A glutamate on a target helix lay in the midst of the site, where the antibody's CDR-H1 and CDR-H3 loops converged. The target was a Knr4/Smi1-like domain-containing protein from Paenibacillus, and the binder an Fv. All structures and outcomes here were predicted by a model, so they are plausible but untested.

Target sequence: MSNMQIENIQKYYGIVFPHEYLEFQREAGGKAFDVIEYGDVIDWEIRFSILDDQFIENNINMVDDVNPDPRRIIPFAWSVSSGNNYFLDYRKNSESPAVLVMDHEEAMVREDAESESETPEQAQQLLEENVREIAANFNAFIACLKARSSNPVE

Starting design: VH: QVQLVQSGAEVKKPGSSVKVSCKASGGSFKFMIIHWVRQAPGQGLEWMGEIVIILDEADYNQRFKGRVTITADESTSTAYMELSSLRSEDTAVYYCARFVSSYDDDPRHIWGQGTLVTVSS VL: DIVMTQTPLSLSVTPGQPASISCRSSQSLLYDGGNTLLHWYLQKPGQSPQLLIYEASNRASGVPDRFSGSGSGTDFTLKISRVEAEDVGVYYCMQNLDLPITFGQGTKLEIK

Modelled complex:
Amino acid sequence: MSNMQIENIQKYYGIVFPHEYLEFQREAGGKAFDVIEYGDVIDWEIRFSILDDQFIENNINMVDDVNPDPRRIIPFAWSVSSGNNYFLDYRKNSESPAVLVMDHEEAMVREDAESESETPEQAQQLLEENVREIAANFNAFIACLKARSSNPVE
Amino acid sequence: QVQLVQSGAEVKKPGSSVKVSCKASGGSFKFMIIHWVRQAPGQGLEWMGEIVIILDEADYNQRFKGRVTITADESTSTAYMELSSLRSEDTAVYYCARFVSSYDDDPRHIWGQGTLVTVSS
Amino acid sequence: DIVMTQTPLSLSVTPGQPASISCRSSQSLLYDGGNTLLHWYLQKPGQSPQLLIYEASNRASGVPDRFSGSGSGTDFTLKISRVEAEDVGVYYCMQNLDLPITFGQGTKLEIK
Repeated sequence: MSNMQIENIQKYYGIVFPHEYLEFQREAGGKAFDVIEYGDVIDWEIRFSILDDQFIENNINMVDDVNPDPRRIIPFAWSVSSGNNYFLDYRKNSESPAVLVMDHEEAMVREDAESESETPEQAQQLLEENVREIAANFNAFIACLKARSSNPVE
Repeated sequence: QVQLVQSGAEVKKPGSSVKVSCKASGGSFKFMIIHWVRQAPGQGLEWMGEIVIILDEADYNQRFKGRVTITADESTSTAYMELSSLRSEDTAVYYCARFVSSYDDDPRHIWGQGTLVTVSS
Repeated sequence: DIVMTQTPLSLSVTPGQPASISCRSSQSLLYDGGNTLLHWYLQKPGQSPQLLIYEASNRASGVPDRFSGSGSGTDFTLKISRVEAEDVGVYYCMQNLDLPITFGQGTKLEIK
């Protein structure tokens, strides 16, 4: 419940969270959002993960076996409704990570990807199919959000 | 330190409107969510609505929808609540507030000092 | 709307004696595995509400340890182990799990 917990998470992954994510998450941590892509609602009731001393263990237990690179693709939000997960992807730009989404229902576990593949590269390619980029960075992801209303549609 | 400072008390006639300001100092205003809560004399607290500033999206308690408008001006770090078609039962102290998440210890929930709006003929 | 019900609505307490205030929500306030979006405020006469307890059981900075919060799910309790004169005011529970944000009716604490 402190900046020390955030520092411990960042040290574990070897990353720095985007300033915009930390500022937004601080205000919006208990709030739910819908995700808009090309004018359509594509996901609903997403909530931001709490950055506490359970964060790392929760990621390990919940997503690491479907995550193509658990050390550099870091979960930060999830949909209560769909079960989809949202990630910061540090692999291309460590200062401005992209945002990925994982379709919960279609995700292949690592063990299956390995058993279906002849090489590690093929298994990795199957795991990469678990995710797609939804925004170039966290600021762009904010533009995909719509706050859920106390007075929902109609 | 983050503070919320509100505009001064107002006396209004029925049927008019009031616009209360809430200036934030400290912190990053564009990422704030500013809530408005009112309290009639001798009564409890009633949430009126909020604005998610970076999204420029306001949401309102159904009891006030149609009469309340919440806006923000990033250039002055100020949020506004406007209540129209005032009635005597709108006499209350109006607060702005922030309800920040648990990952940051201090401050957690911050309230403005309140603005008394008196509606009388 | 999540309905928040406080009991009692009024307390009159001799200084040094304990006090206990109950808050019940119409649905669970659990956000994730152990985090519950239920908060307690004290509003002293003539002042804005002050946060006492956040997320059911955590004391806000500067709040004396005679204040404690407990509970989970839908049933929550604020306890004051030894009431002091400075504790006079109205106590509110609040939830911010879902909009609209809702408060309990308030519990007025007075000194006998």

Numbering is sequential along each chain. Binder residues are marked heavy or light.

Round 1 combined heavy P107→Y with light P100→E and ranked better than the start. The glutamate settled against target S150, which the proline had only grazed, while heavy position 107 made no lasting contact either way. Neither mutation could be credited alone, and both entered the baseline, the best design so far.

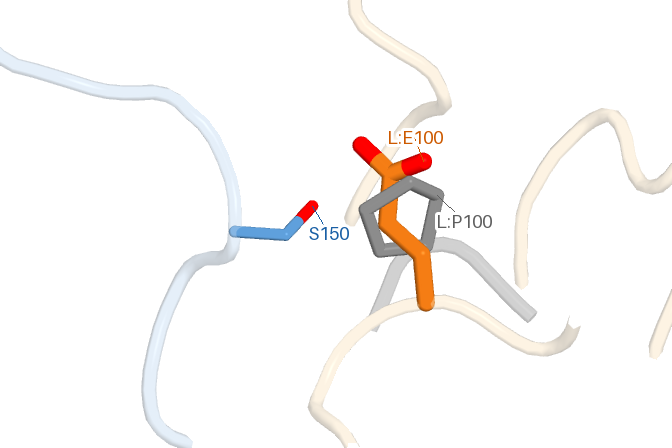
Light P100→E beside target S150, with the old side chain gray, the new one orange and the target blue. Each close-up shows one of several predicted models, with close polar atoms joined by dashes; the text goes by what most predictions agree on, which may be fewer bonds.

In round 2, heavy F31→K was predicted to destabilize the complex severely. The CDR-H1 phenylalanine had rested against target E20, E23 and F24, and the variant could not be placed reliably. Lysine might seem suited to those glutamates, but the helix apparently favored a broad nonpolar ring.

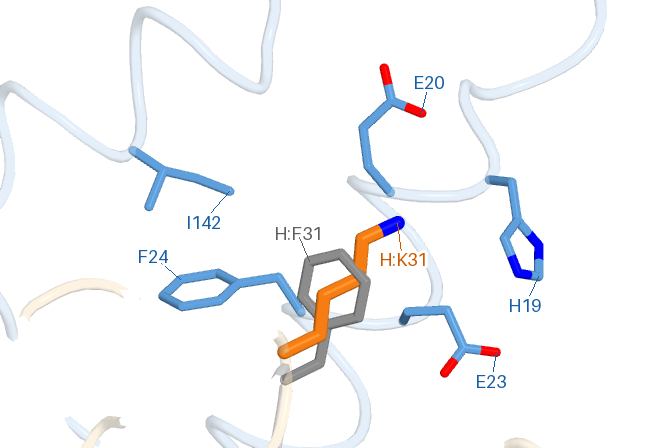
Heavy F31→K with target H19, E20, E23, F24 and I142.

Round 3 tried heavy F31→K and I33→H with light L30→D and Y31→S, and predicted affinity was far lower. No dependable pose emerged. Heavy I33 had contacted target E27, and light Y31 had lain against target G30, R47, I50 and W78. Since the lysine alone had been so costly, the other mutations could not be judged.

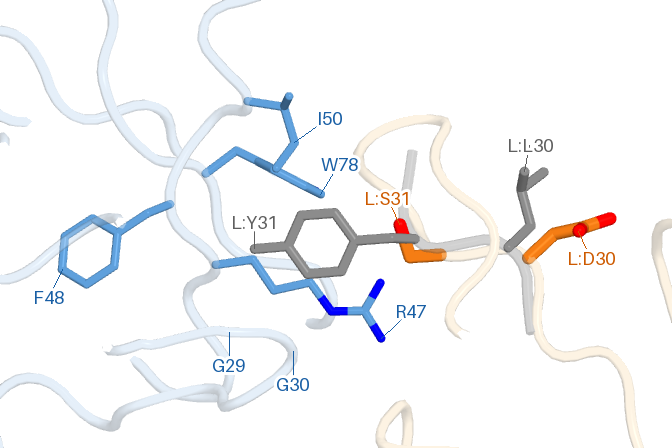
Light Y31→S and L30→D, laid onto the earlier pose, near target G30, R47, F48, I50 and W78.

Round 4 brought heavy V100→W, S102→V and D104→Y together with light L97→S, and the modelled interaction got weaker. The tryptophan added a hydrogen bond to target E27, and the valine and tyrosine met target M1, while heavy D104's contact with target N3 disappeared. The extra bulk or lost charge in CDR-H3 may have outweighed those gains.

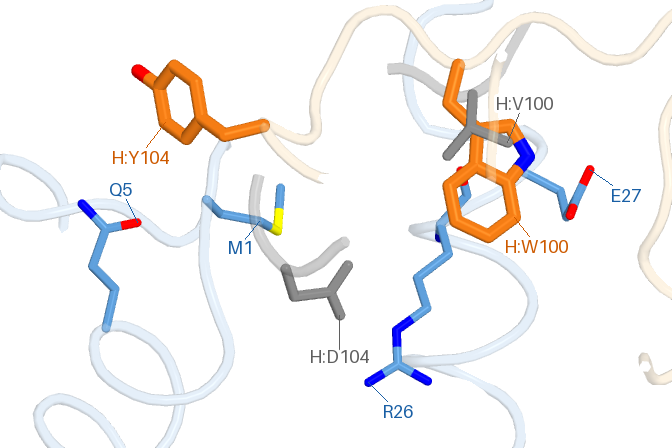
Heavy D104→Y and V100→W near target M1, Q5, R26 and E27, with the old binder laid onto the new pose.

Heavy F31→G and D59→Y, in round 5, ranked far worse. One removed the ring from the target helix, and the other replaced an aspartate that had hydrogen-bonded to target S149 and S150. The resulting pose was too uncertain to interpret, and either loss could have contributed.

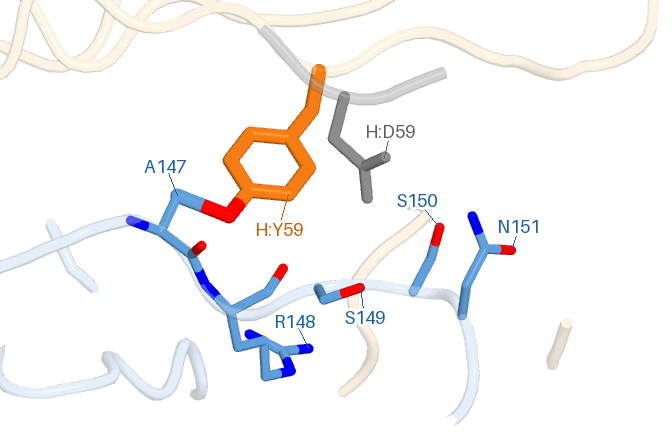
Heavy D59→Y beside target residues A147 to N151.

Round 6, heavy S28→T, left predicted affinity about the same. Serine had skimmed target E23, and threonine only brushed target H19 and E23, as expected of a peripheral position. The mutation was not kept.

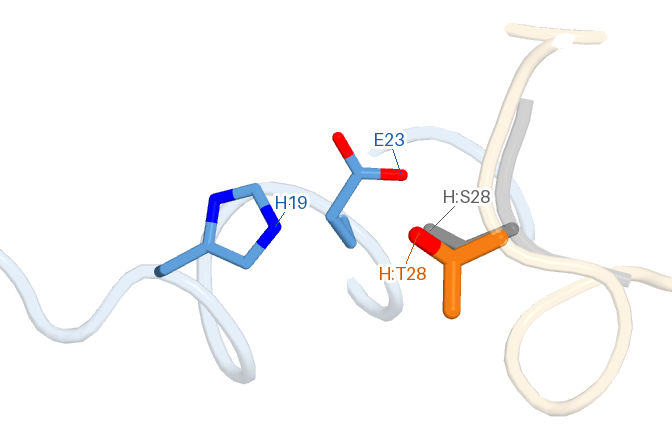
Heavy S28→T near target H19 and E23.

Heavy D59→K was predicted to be harmful in round 7. The hydrogen bonds to target S149 and S150 vanished, as did the backbone bond from neighboring heavy Y60. The lysine also sat near target K31, so charge repulsion probably added to the cost.

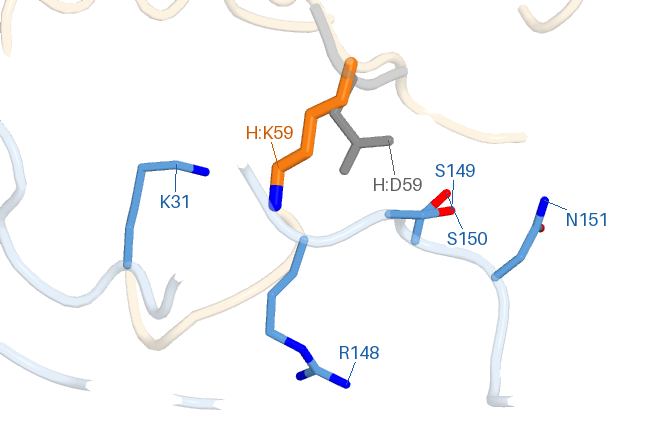
Heavy D59→K with target K31 and R148 to N151.

Round 8 tested heavy F99→Y, which ranked about level with the baseline and was set aside. The phenylalanine had scarcely reached target E27, and the tyrosine stayed at the fringe of target R26 and E27, finding no partner there for its hydroxyl.

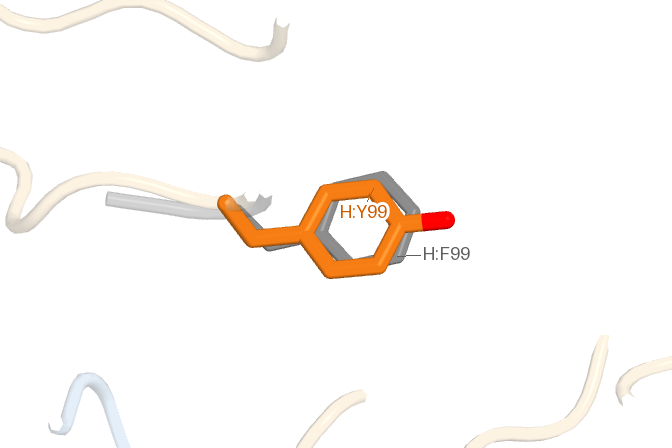
Heavy F99→Y, with no target residue close enough to draw.

With heavy D104→V in round 9, the modelled interaction got much weaker. The aspartate had touched target N3, whereas valine hardly reached target M1. Elsewhere, heavy M32 lost target E27 and light Y31 lost its backbone bond to target R47. The small local change explained little, though the aspartate's salt bridge to target R26 in the starting design suggested that its charge mattered.

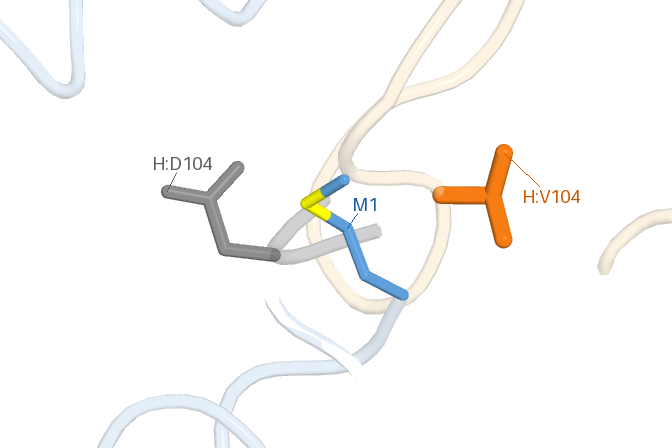
Heavy D104→V near target M1, with the old binder laid onto the new pose.

Round 10 joined heavy V100→T to light N35→H, N96→E and E100→P, and ranked worse. Threonine still met target R26, and histidine preserved the contacts with target I50 and D52. The new glutamate found no steady partner, proline loosened the contact with target S150, and light Y31 lost its backbone bond to target R47. No single cause could be isolated.

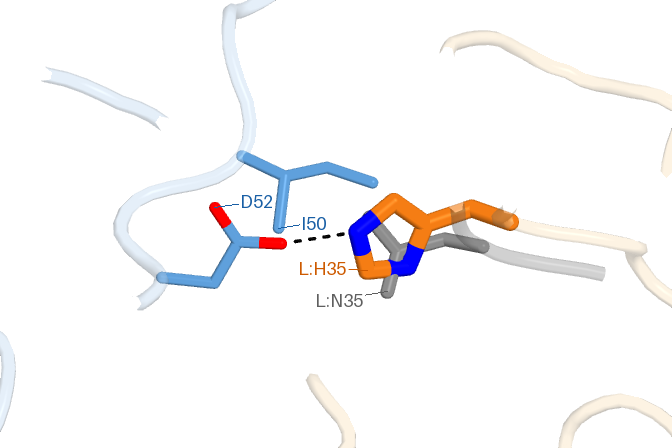
Light N35→H beside target I50 and D52.

In round 11, light G34→Y was predicted to stabilize the complex. Glycine had made no steady contact, but tyrosine reached a target helix, lying against its Q54 and N58 and hydrogen-bonding to the latter. A ring tipped with a hydroxyl plausibly suited this polar surface. The variant became the baseline.

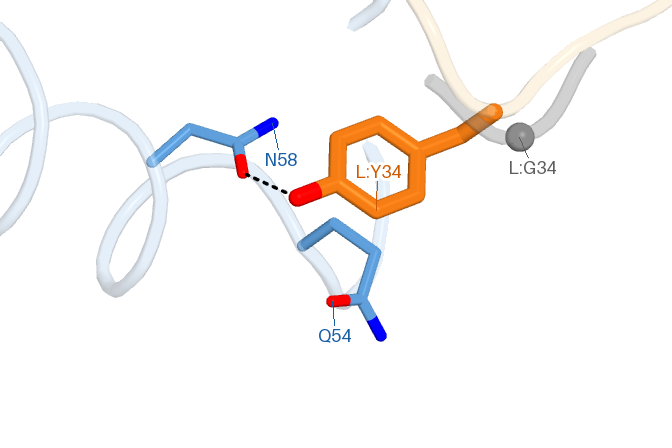
Light G34→Y with target Q54 and N58.

Round 12 paired heavy D59→N with light N35→M, and predicted affinity was much lower. Despite its similar shape, asparagine did not retain aspartate's hydrogen bonds to target S149 and S150. Methionine stayed against target I50 but gave up the bond to target D52. Polar contacts were thus lost on both chains, and their costs could not be separated.

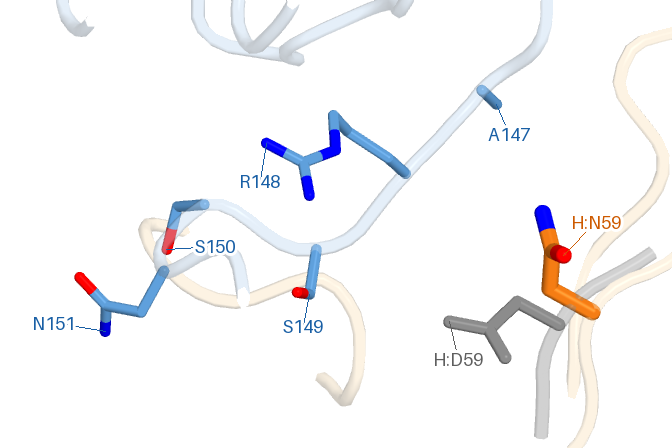
Heavy D59→N beside target residues A147 to N151.

Round 13 combined heavy V100→S with light G33→I, N35→H and E100→P, and the modelled interaction got stronger. Where valine had simply leaned on target R26, serine hydrogen-bonded to the backbone of target R26, E27 and G29, although heavy I33 lost its hold on that glutamate. Isoleucine only grazed target N58 and N61, histidine kept target I50 and D52, and proline eased away from target S150.

The histidine and proline had also appeared in round 10, which made the serine's backbone bonds an attractive but unproven explanation. All four mutations entered the baseline.

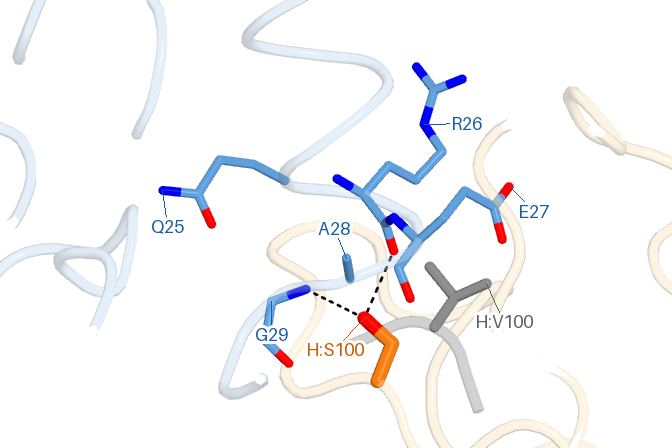
Heavy V100→S with target residues Q25 to G29.

Light Y31→P and Y34→L, in round 14, were predicted to destabilize the complex. Proline lost all of the first tyrosine's steady contacts, with target G30, R47, F48, I50 and W78. Leucine met target R47 instead of the helix, giving up hydrogen bonds to target E57 and N61. Both losses probably loosened the hold of CDR-L1.

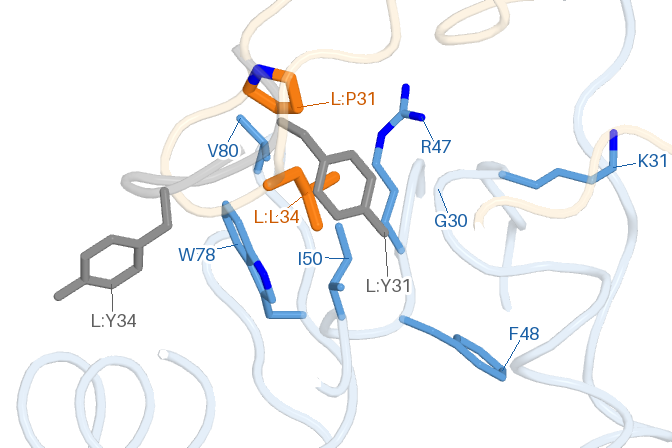
Light Y31→P and Y34→L near target G30, R47, F48, I50 and W78.

Round 15, heavy E57→W, was predicted to be harmless but offered no gain and was not kept. Tryptophan remained against target A147, without the glutamate's bond to that backbone or its contact with target K146. Those interactions seemed dispensable, or were offset by the larger ring.

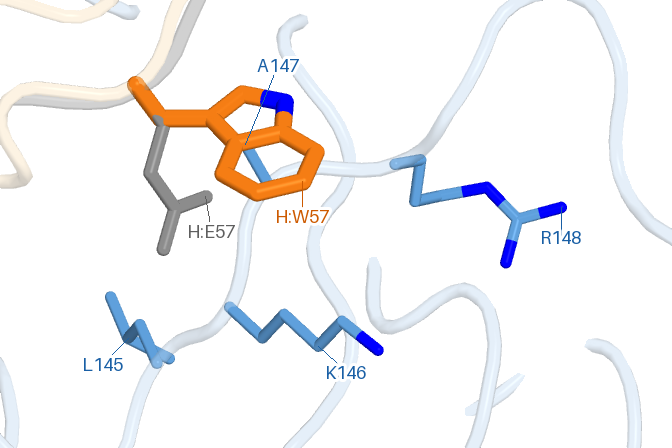
Heavy E57→W beside target L145, K146, A147 and R148.

Light L99→N ranked about the same in round 16. Asparagine kept the contact with target S150 and added a hydrogen bond to target K31, perhaps worth little more than the bonds to water it replaced. The baseline stood.

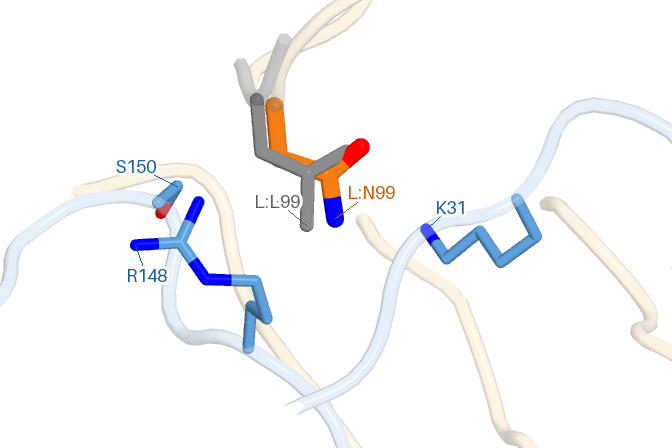
Light L99→N with target K31, R148 and S150.

The best design overall came from round 13 and ranked far better than the start, with a confidently predicted interface. It carried heavy V100→S and P107→Y and light G33→I, G34→Y and N35→H, light position 100 having returned to proline.

Final design: VH: QVQLVQSGAEVKKPGSSVKVSCKASGGSFKFMIIHWVRQAPGQGLEWMGEIVIILDEADYNQRFKGRVTITADESTSTAYMELSSLRSEDTAVYYCARFSSSYDDDYRHIWGQGTLVTVSS VL: DIVMTQTPLSLSVTPGQPASISCRSSQSLLYDIYHTLLHWYLQKPGQSPQLLIYEASNRASGVPDRFSGSGSGTDFTLKISRVEAEDVGVYYCMQNLDLPITFGQGTKLEIK

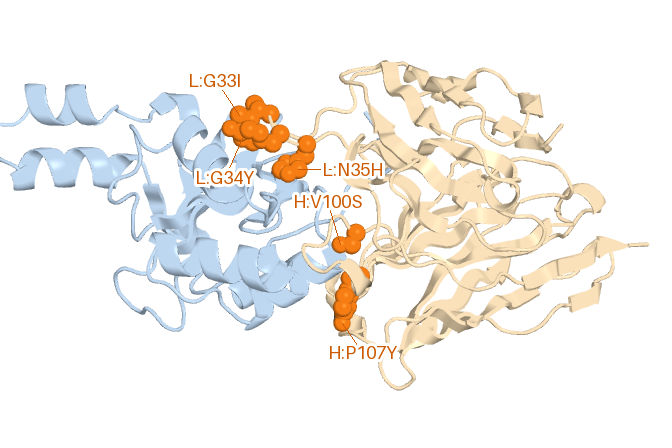
The whole final complex, target pale blue and binder pale orange, with side chains that differ from the start as orange spheres.

The predictions favored a binder that held the helix around target R26 and E27 from several sides. That meant an aromatic ring at heavy 31, an aspartate at heavy 104 and, more tentatively, a small serine at heavy 100 within reach of the target backbone. Heavy Y103 and Y107 also lay along this helix, while heavy R98 and E50 paired with target E27 and K31, though none of these was tested alone. On the flanks, the predictions favored aspartate at heavy 59 for target S149 and S150, tyrosines at light 31 and 34 for the target's I50–W78 patch and N58 helix, and a hydrogen-bond donor at light 35 for target D52.

Heavy 28, 57 and 99 and light 99 tolerated the substitutions tried. The changes to avoid, by these predictions, were removing the ring at heavy 31, stripping both CDR-L1 tyrosines, replacing the aspartate at heavy 59 or 104, and placing a positive charge beside target K31.